# Substitutions in an antibody Fv designed against Gsl2998

The target is the Gsl2998 protein from Cyanophyceae.

Target sequence: MATIHFEAEGTTAYVMDGTILRDAMLEKRIDLYKGMAKVLNCGGVGQCGTCIVDILSGIEHCSERTPVEDQKLRKKPATYRLACQTLVNGEVRVRSKP

Starting Fv, numbered sequentially along each chain: VH: QVQLQESGAELVRPGASVKLSCKASGYDITLYSMNWVKQRPGQGLEWIGNILPLLGRINYNQKFKDKATLTVDKSSNTAYIQLSSPTSEDSAVYYCTRDEEEGWYWGQGTTLTVSA VL: DIQLTQSPALMSASPGEKVTMTCSASSSLFQVYWYQQKPRSSPKPWIYLTDKLASGVPARFSGSGSGTSYSLTISSMEAEDAATYYCQQDSSYYTTFGGGTKLELK

Modelled complex:
């Protein structure tokens, strides 16, 4: 069982271990995309780099960063993830659109 | 403001292990990759490796994997490069760098001289 | 590993001349970075993402290229442009620099 705390929204998702973070956020209707990215995104395959979140706590409960994430987020803090590339396996606290 | 302050010039004997430091200010050093670069007098730039402490990642250029050891001390916000068994070929300026939007931000460099 | 070859290793130009130097990669790249280094100074960001000028870089500089061939151009040489220029490829796992092009004022 994974527990995902959405810092800005003040809500919590309870999902199965291995749940894709983007999917949990969409189910909770968390706004994933800034500006133009709301209409121009890759639909969760990681190529556009627009589903950015900040893992405020519980990064050890997230899957390892993928090569796509390493490329797209290399200028950002290591706590940043692409929600579409992140599997959650425990308790995490997340900030959307950091 | 991001700043990288490297340790002062060092003179060492061959074989005496040496540890150079790079103190970061303006950000948490554990959240970003720190690179190290070697430049011998009058020569080009050689990438030694990088370290991303939060994720436990260290990458080395194969040329340096048996020469250099990269570490970070979070409490002092300082990165280190340790050079084992130095020889005259290790005499160079050593830079620490951080990735930023317009390319790498470079420290001022530390001159290491390995004397006979 | 990706090797970067810069040409020429050394060149001179008079004020007002157009300068072009090249960076060739052993395999295809997405982009390159360029750094300017003057004696006793750290390299400075100069051109990023192949063709974008870093802050403070004069408009007479430009970058271009794709695949395995990249270049840095100065439309009209000025005295302060004398320096060594390095190209760089940078993945998150491995970085390579070219050997540098030393540009001297003639």
């Amino acid at each position: 069982m994974a527990t995902i705390h959405f810092e800005a929204e003040g809500t919590t998702a309870y999902v199965m271990d291995g749940t894709i973070l983007r999917d949990a956020m969409l189910e909770k209707r968390i706004d994933l995309y800034k500006g133009m990215a709301k209409v121009l995104n890759c639909g969760g395959v990681g190529q556009c780099g627009t589903c950015i979140v900040d893992i405020l706590s519980g990064i050890e409960h997230c899957s390892e960063r993928t090569p796509v994430e390493d490329q797209k987020l290399r200028k950002k803090p290591a706590t940043y993830r692409l929600a579409c590339q992140t599997l959650v396996n425990g308790e995490v606290r997340v900030r959307s659109k950091p | 403001q991001v700043q990288l302050q490297e340790s002062g010039a060092e003179l060492v004997r061959p074989g005496a292990s040496v540890k150079l430091s790079c103190k970061a200010s303006g950000y948490d050093i554990t959240l970003y990759s720190m690179n190290w670069v070697k430049q011998r007098p009058g020569q080009g730039l050689e990438w030694i490796g990088n370290i991303l402490p939060l994720l436990g990642r260290i990458n080395y250029n194969q040329k340096f994997k048996d020469k250099a050891t990269l570490t970070v001390d979070k409490s002092s916000n300082t990165a280190y490069i340790q050079l084992s068994s130095p020889t005259s070929e290790d005499s160079a300026v050593y830079y620490c760098t951080r990735d930023e939007e317009e390319g790498w931000y470079w420290g001022q460099g530390t001159t290491l001289t390995v004397s006979a | 590993d990706i090797q970067l070859t810069q040409s020429p290793a050394l060149m001179s130009a008079s004020p007002g001349e157009k300068v072009t130097m090249t960076c060739s990669a052993s395999s295809s790249l997405f982009q390159v970075y360029w750094y300017q280094q003057k004696p006793r100074s750290s390299p400075k960001p100069w051109i990023y993402l192949t063709d974008k000028l870093a802050s403070g870089v004069p408009a007479r500089f430009s970058g271009s290229g794709s695949g395995t061939s990249y270049s840095l151009t100065i439309s009209s040489m000025e005295a302060e442009d004398a320096a060594t220029y390095y190209c760089q490829q940078d993945s998150s796992y491995y970085t390579t620099f070219g050997g540098g092009t030393k540009l001297e004022l003639k």

All structures and effects on binding come from a prediction model and are best read as informed guesses, since none has been measured.

1. The first mutant combines heavy-chain S33Y in CDR-H1 with heavy-chain E100A in CDR-H3. Ser33 has no steady contact with the target, and Glu100 makes a backbone hydrogen bond to target Lys75. Predicted binding is stronger than for the starting design, and both substitutions are carried forward. Ala100 keeps the hydrogen bond, which suggests that the glutamate side chain is dispensable, while Tyr33 makes no steady contact. Heavy-chain Glu101 now packs against target Lys75, and heavy-chain Asp99 loses its salt bridge to that lysine. The gain cannot be assigned to either substitution.

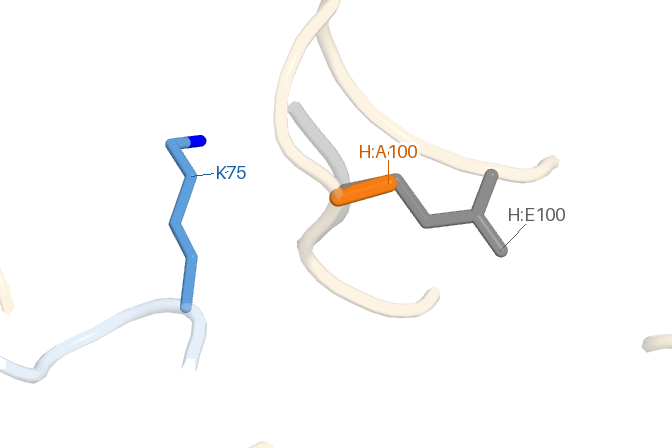
Heavy-chain E100A beside target Lys75, with the old side chain in gray, the new one in orange and target residues in blue. Only one of the repeated predictions is pictured each time, with dashes for its possible hydrogen bonds; the text counts only contacts that most of the models share.

2. Light-chain D90F, in CDR-L3, replaces an aspartate that forms a salt bridge and a backbone hydrogen bond with target Arg74. Predicted binding is about the same as for the best design so far, and Asp90 stays. Phe90 has no steady contact. Heavy-chain Tyr33 gains a hydrogen bond to target Asp70, and the backbone bond to target Lys75 passes from heavy-chain Ala100 to Glu101. These adjustments may offset the lost charge pair.

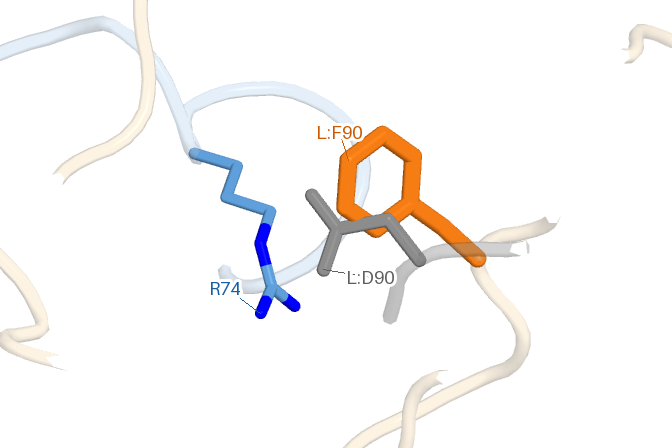
Light-chain D90F beside target Arg74.

3. Light-chain S92A removes the hydroxyl from a CDR-L3 serine that hydrogen-bonds to the backbone of target Asp70. The substitution leaves predicted binding essentially unchanged and is not kept. Ala92 packs against Asp70 instead, and heavy-chain Glu101 no longer packs on target Lys75. A small side chain appears to suffice here, with or without a hydroxyl.

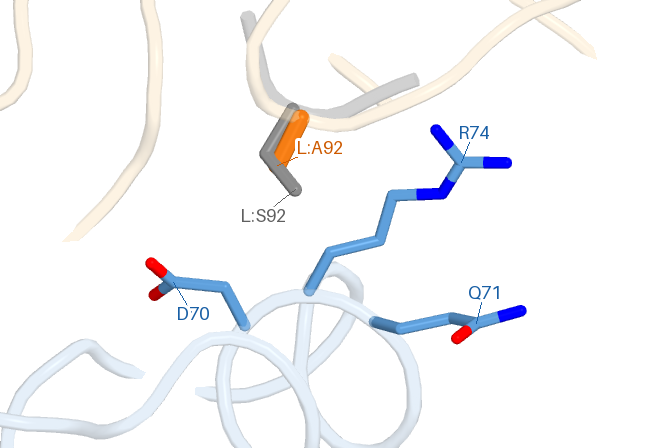
Light-chain S92A with target Asp70, Gln71 and Arg74.

4. Heavy-chain L55I is paired with light-chain S91T. Leu55, in CDR-H2, packs against target Ala78, while Ser91, in CDR-L3, only grazes target Arg74. No clear change in predicted binding follows, and neither substitution is retained. Ile55 leaves Ala78 and brushes target Arg65, Thr91 lies at the fringe of target Gln71 and Arg74, and heavy-chain Glu101 again loses its packing on target Lys75. The β-branched side chains seem to be accommodated without adding useful contact.

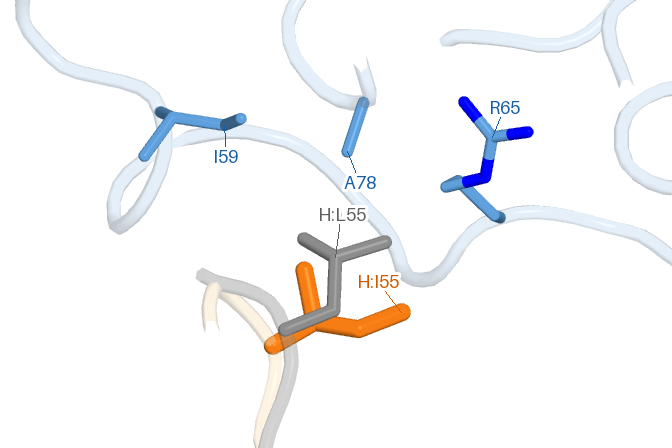
Heavy-chain L55I with target Ile59, Arg65 and Ala78.

5. This mutant carries heavy-chain D99T and light-chain S92K. In the best design so far, Asp99 of CDR-H3 packs against target Arg74 and forms a salt bridge with it, and Ser92 hydrogen-bonds to the backbone of target Asp70. Predicted binding is weaker, so the pair is dropped. Thr99 makes only marginal contact with target Arg74 and Lys75, as does Lys92 with target Gln71 and Arg74. Removing an acid and adding a base plausibly both work against this positively charged loop, although their effects are not separated.

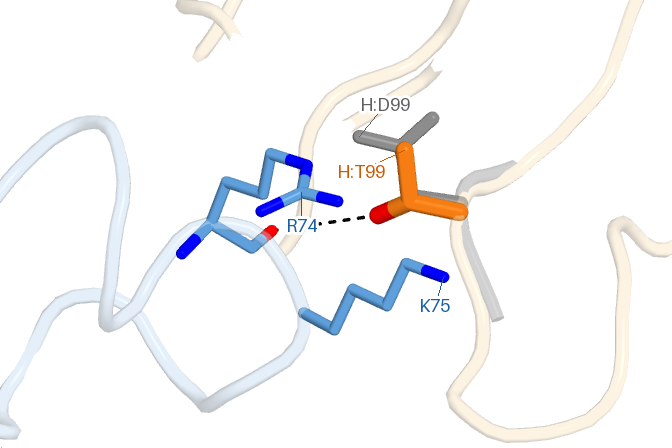
Heavy-chain D99T with target Arg74 and Lys75.

6. Heavy-chain L52Y and E101H are made together. Leu52, in CDR-H2, packs against target Ala78, and Glu101, in CDR-H3, packs on target Lys75 and forms a salt bridge with target Lys76. The mutant has much weaker predicted binding and is discarded. Its position on the target is too uncertain for new contacts to be described. Tyrosine may crowd the surface around Ala78, and a largely neutral histidine would be a poor partner for lysine; either could be responsible.

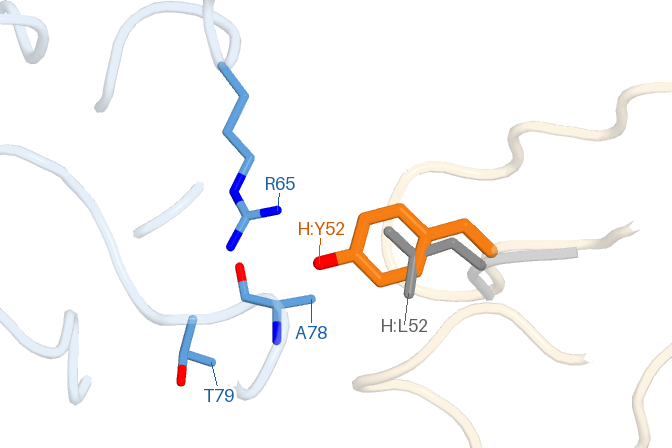
Heavy-chain L52Y, overlaid on the earlier design's pose, with target Arg65, Ala78 and Thr79.

7. Heavy-chain L55I is now tested alone, again replacing the leucine that rests on target Ala78. Predicted binding holds level, and Leu55 remains. Ile55 just reaches target Arg65, and the backbone hydrogen bonds from heavy-chain Ala100 to target Lys75 and from light-chain Asp90 to target Arg74 disappear. The contacts do not explain why these losses cost so little.

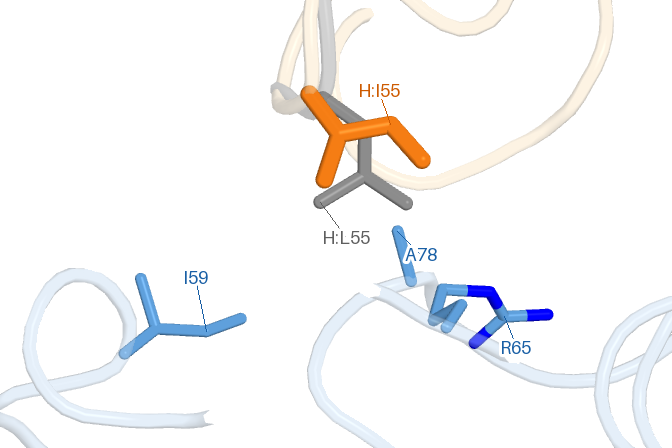
Heavy-chain L55I with target Ile59, Arg65 and Ala78.

8. Heavy-chain W104D, in CDR-H3, is combined with light-chain D51S, in CDR-L2. Neither Trp104 nor Asp51 is in steady contact with the target. Together the substitutions give stronger predicted binding, and this mutant becomes the best design so far. The new residues make no steady contact either. Heavy-chain Asp99 gains packing on target Lys75, while heavy-chain Leu31 loses its packing on target Pro77 and heavy-chain Ala100 its backbone bond to Lys75. The effect may be indirect, through loop shape or the placement of negative charge, and neither substitution can be credited alone.

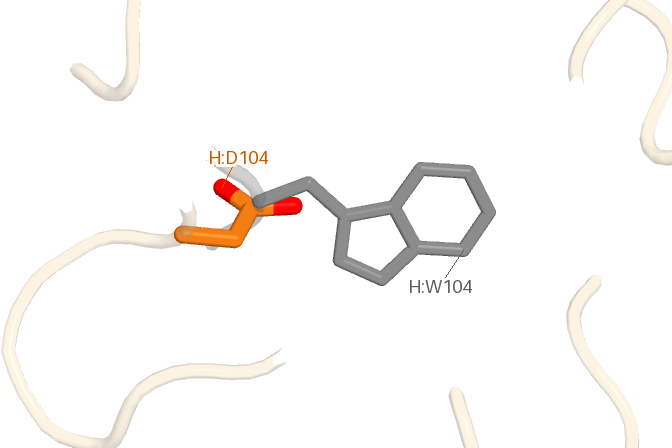
Heavy-chain W104D, with no target residue near enough to be drawn.

9. Heavy-chain Y33A and N35D alter CDR-H1 residues that, in the best design so far, meet target Arg74: Tyr33 packs against it and Asn35 hydrogen-bonds to it. Predicted binding is far weaker, and both substitutions are rejected. No reliable pose emerges. Although aspartate can pair with arginine, it may be costly to bury here, and alanine removes the ring that lies against Arg74. The two possibilities cannot be distinguished.

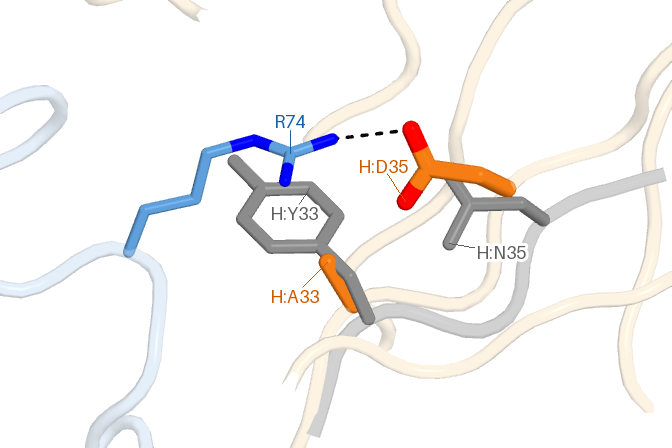
Heavy-chain N35D and Y33A with target Arg74.

10. Heavy-chain Y33Q, made alone, exchanges the ring that packs on target Arg74 for a flexible polar side chain. This weakens predicted binding, and Tyr33 is retained. Gln33 has no steady contact with the target. The single substitution shows that position 33 matters in the model, probably because a flat aromatic ring suits the guanidinium group and aliphatic stem of arginine.

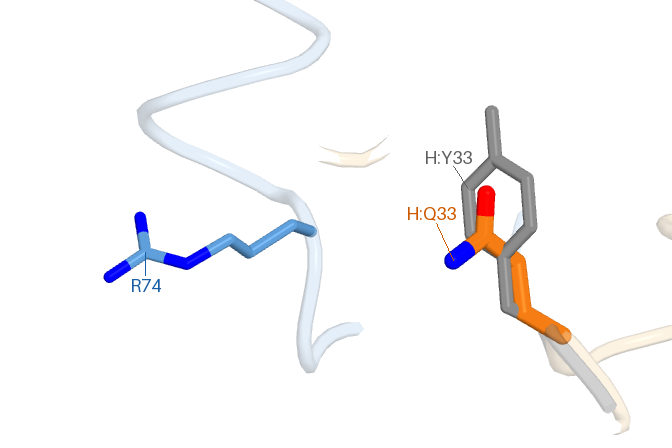
Heavy-chain Y33Q with target Arg74.

11. Heavy-chain L54Q is paired with light-chain S92G. Leu54, in CDR-H2, packs against target Ala78, and Ser92 at this stage makes a backbone hydrogen bond to target Arg74. The result is weaker predicted binding, and the pair is set aside. Gln54 still packs on Ala78, but Gly92 only skims target Asp70, Gln71 and Arg74. A polar amide may suit the alanine methyl group less well than leucine does, or glycine may loosen CDR-L3.

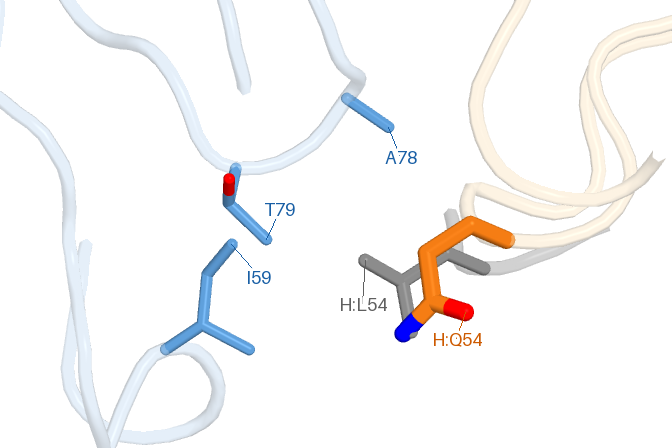
Heavy-chain L54Q with target Ile59, Ala78 and Thr79.

12. Heavy-chain Y33S restores the starting serine, and heavy-chain L55F enlarges a CDR-H2 side chain. Before the change, Tyr33 packs on target Arg74, and Leu55 on target Arg65 and Ala78. Predicted binding is much weaker, so neither is kept. The model cannot place this mutant with confidence. Loss of the ring at position 33 is a likely contributor, in line with Y33Q, and phenylalanine may also be too bulky at position 55.

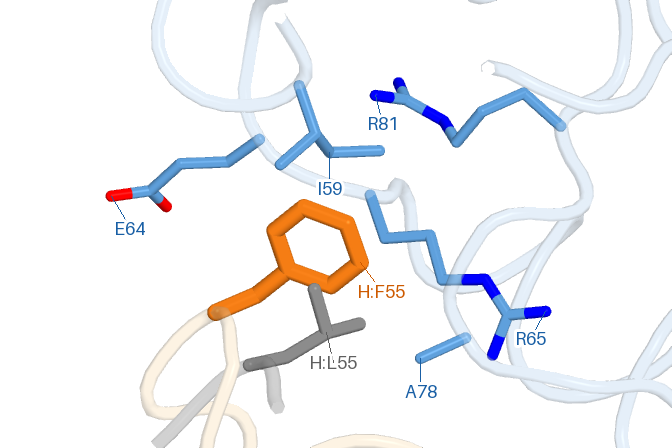
Heavy-chain L55F with target Ile59, Glu64, Arg65, Ala78 and Arg81.

13. Heavy-chain R57T accompanies light-chain Y94W. Arg57, in CDR-H2, forms a salt bridge with target Asp70 and a hydrogen bond to the backbone of target Arg65. Tyr94, in CDR-L3, makes a backbone hydrogen bond to target Arg74. Predicted binding scarcely moves, and the best design so far stands. Thr57 has no steady contact, whereas Trp94 preserves the backbone bond, which needs no particular side chain. The Arg57 salt bridge may contribute little, unless tryptophan compensates for its loss.

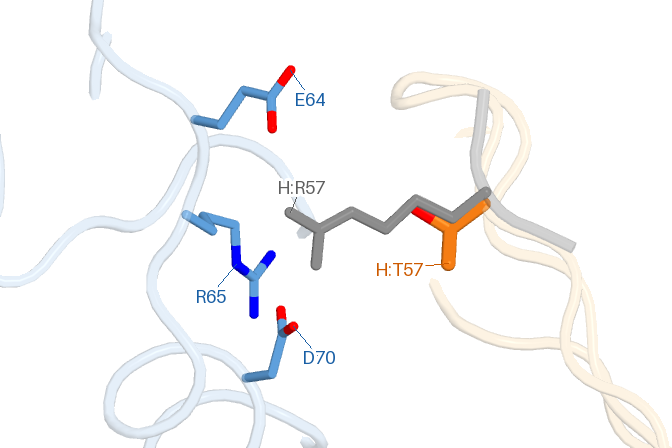
Heavy-chain R57T with target Glu64, Arg65 and Asp70.

14. Heavy-chain R57L replaces the same arginine, with its bonds to target Asp70 and Arg65. It comes with light-chain Y93K, at a CDR-L3 tyrosine that packs on Asp70 and makes a backbone hydrogen bond to target Arg74. The mutant is comparable in predicted binding to the best design so far and is not adopted. Leu57 is left in slight contact with Asp70, and Lys93 with Arg74. With two different replacements tolerated, Arg57 appears nonessential, perhaps because solvent exposure weakens its salt bridge.

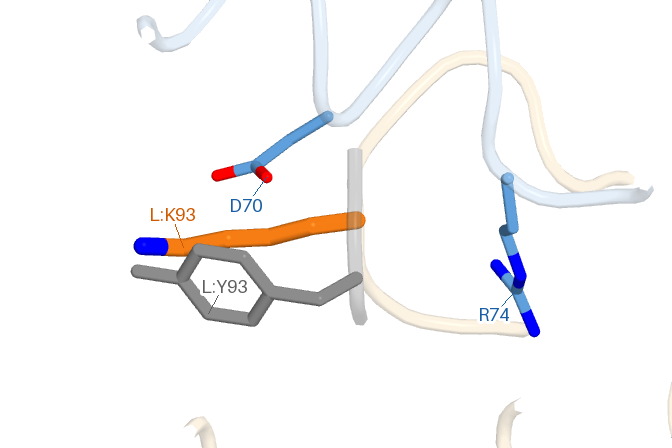
Light-chain Y93K with target Asp70 and Arg74.

15. Light-chain D90F is tested again, now in the presence of heavy-chain Asp104 and light-chain Ser51. Here Asp90 packs on target Arg74, makes a backbone hydrogen bond to it and forms a salt bridge with target Lys75. Predicted binding is stronger, and Phe90 is carried forward. It packs against Arg74 and Lys75 and makes a backbone hydrogen bond to target Gln71, while light-chain Tyr93 loses its packing on target Asp70. The ring probably covers the long aliphatic portions of the basic side chains. Because it made no steady contact and brought no gain in mutant 2, its benefit seems to depend on the substitutions from mutant 8.

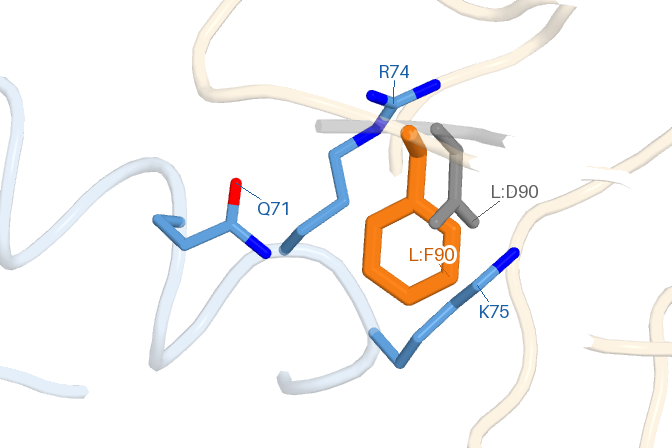
Light-chain D90F with target Gln71, Arg74 and Lys75.

16. Light-chain S92A is repeated in the Phe90 design, where Ser92 packs against target Asp70. There is no appreciable change in predicted binding, and the serine stays. Ala92 packs on target Asp70 and Gln71 and makes a backbone hydrogen bond to Gln71. Light-chain Tyr93 gains packing and a hydrogen bond with Asp70, but heavy-chain Asp99 stops packing on target Arg74. As in mutant 3, serine and alanine seem interchangeable, and the added contacts bring no net benefit.

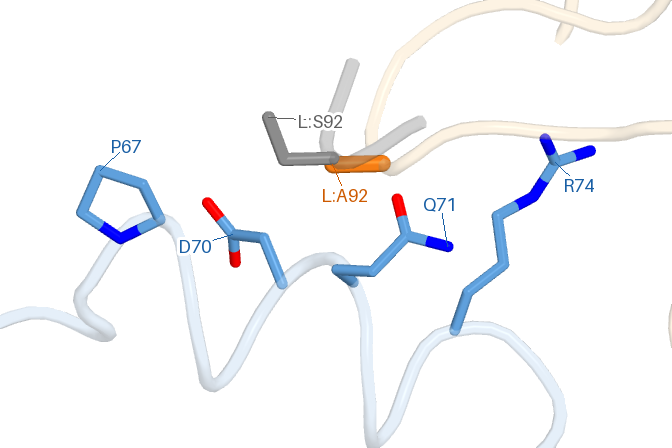
Light-chain S92A with target Pro67, Asp70, Gln71 and Arg74.

17. Light-chain S91G removes the side chain of a serine that makes a backbone hydrogen bond to target Arg74. Predicted binding remains much the same, and the substitution is not kept. Gly91 retains the bond, so this position probably contributes mainly through its backbone.

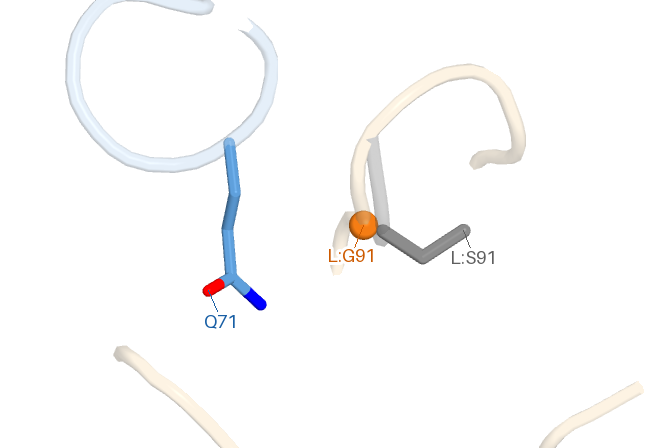
Light-chain S91G with target Gln71.

The best design overall is mutant 15, which carries heavy-chain S33Y, E100A and W104D and light-chain D51S and D90F. Its modelled interface is confident, and its predicted binding is much stronger than that of the starting design.

Final sequence: VH: QVQLQESGAELVRPGASVKLSCKASGYDITLYYMNWVKQRPGQGLEWIGNILPLLGRINYNQKFKDKATLTVDKSSNTAYIQLSSPTSEDSAVYYCTRDAEEGDYWGQGTTLTVSA VL: DIQLTQSPALMSASPGEKVTMTCSASSSLFQVYWYQQKPRSSPKPWIYLTSKLASGVPARFSGSGSGTSYSLTISSMEAEDAATYYCQQFSSYYTTFGGGTKLELK

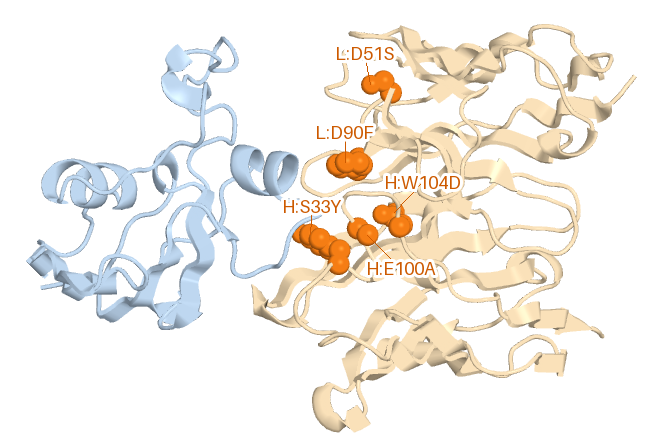
The whole final complex, with the target in pale blue, the binder in pale orange and side chains that differ from the start as orange spheres.

The predictions favor a binder that surrounds the target's basic loop, Arg74 to Lys76, with both aromatic and acidic side chains. Heavy-chain Tyr33 packs on Arg74, and light-chain Phe90 on Arg74 and Lys75; these two binder positions have the clearest support from single substitutions. Heavy-chain Asn35 and light-chain Ser91, Tyr94 and Thr95 add hydrogen bonds to Arg74. In the final model, heavy-chain Asp99 forms salt bridges with Arg74 and Lys75, Glu101 with Lys76, and Asp104, initially out of contact, with Lys75.

Beside this loop, the predictions favor hydrophobic cover, with heavy-chain Tyr32 on target Lys76 and Pro77, and heavy-chain Leu52, Leu54 and Leu55 around target Ala78, which also pairs with the backbone of heavy-chain Leu31. Serine or alanine suits light-chain position 92 near target Asp70, while heavy-chain position 57 and light-chain positions 91, 93 and 94 tolerate the replacements tried.

The clearest change to avoid is loss of the ring at heavy-chain position 33. On the less certain evidence of paired substitutions, the predictions also disfavor removing the acids at heavy-chain 99 and 101, placing an acid at heavy-chain 35, putting aromatic rings at heavy-chain 52 or 55 or glutamine at 54, and using lysine or glycine at light-chain 92.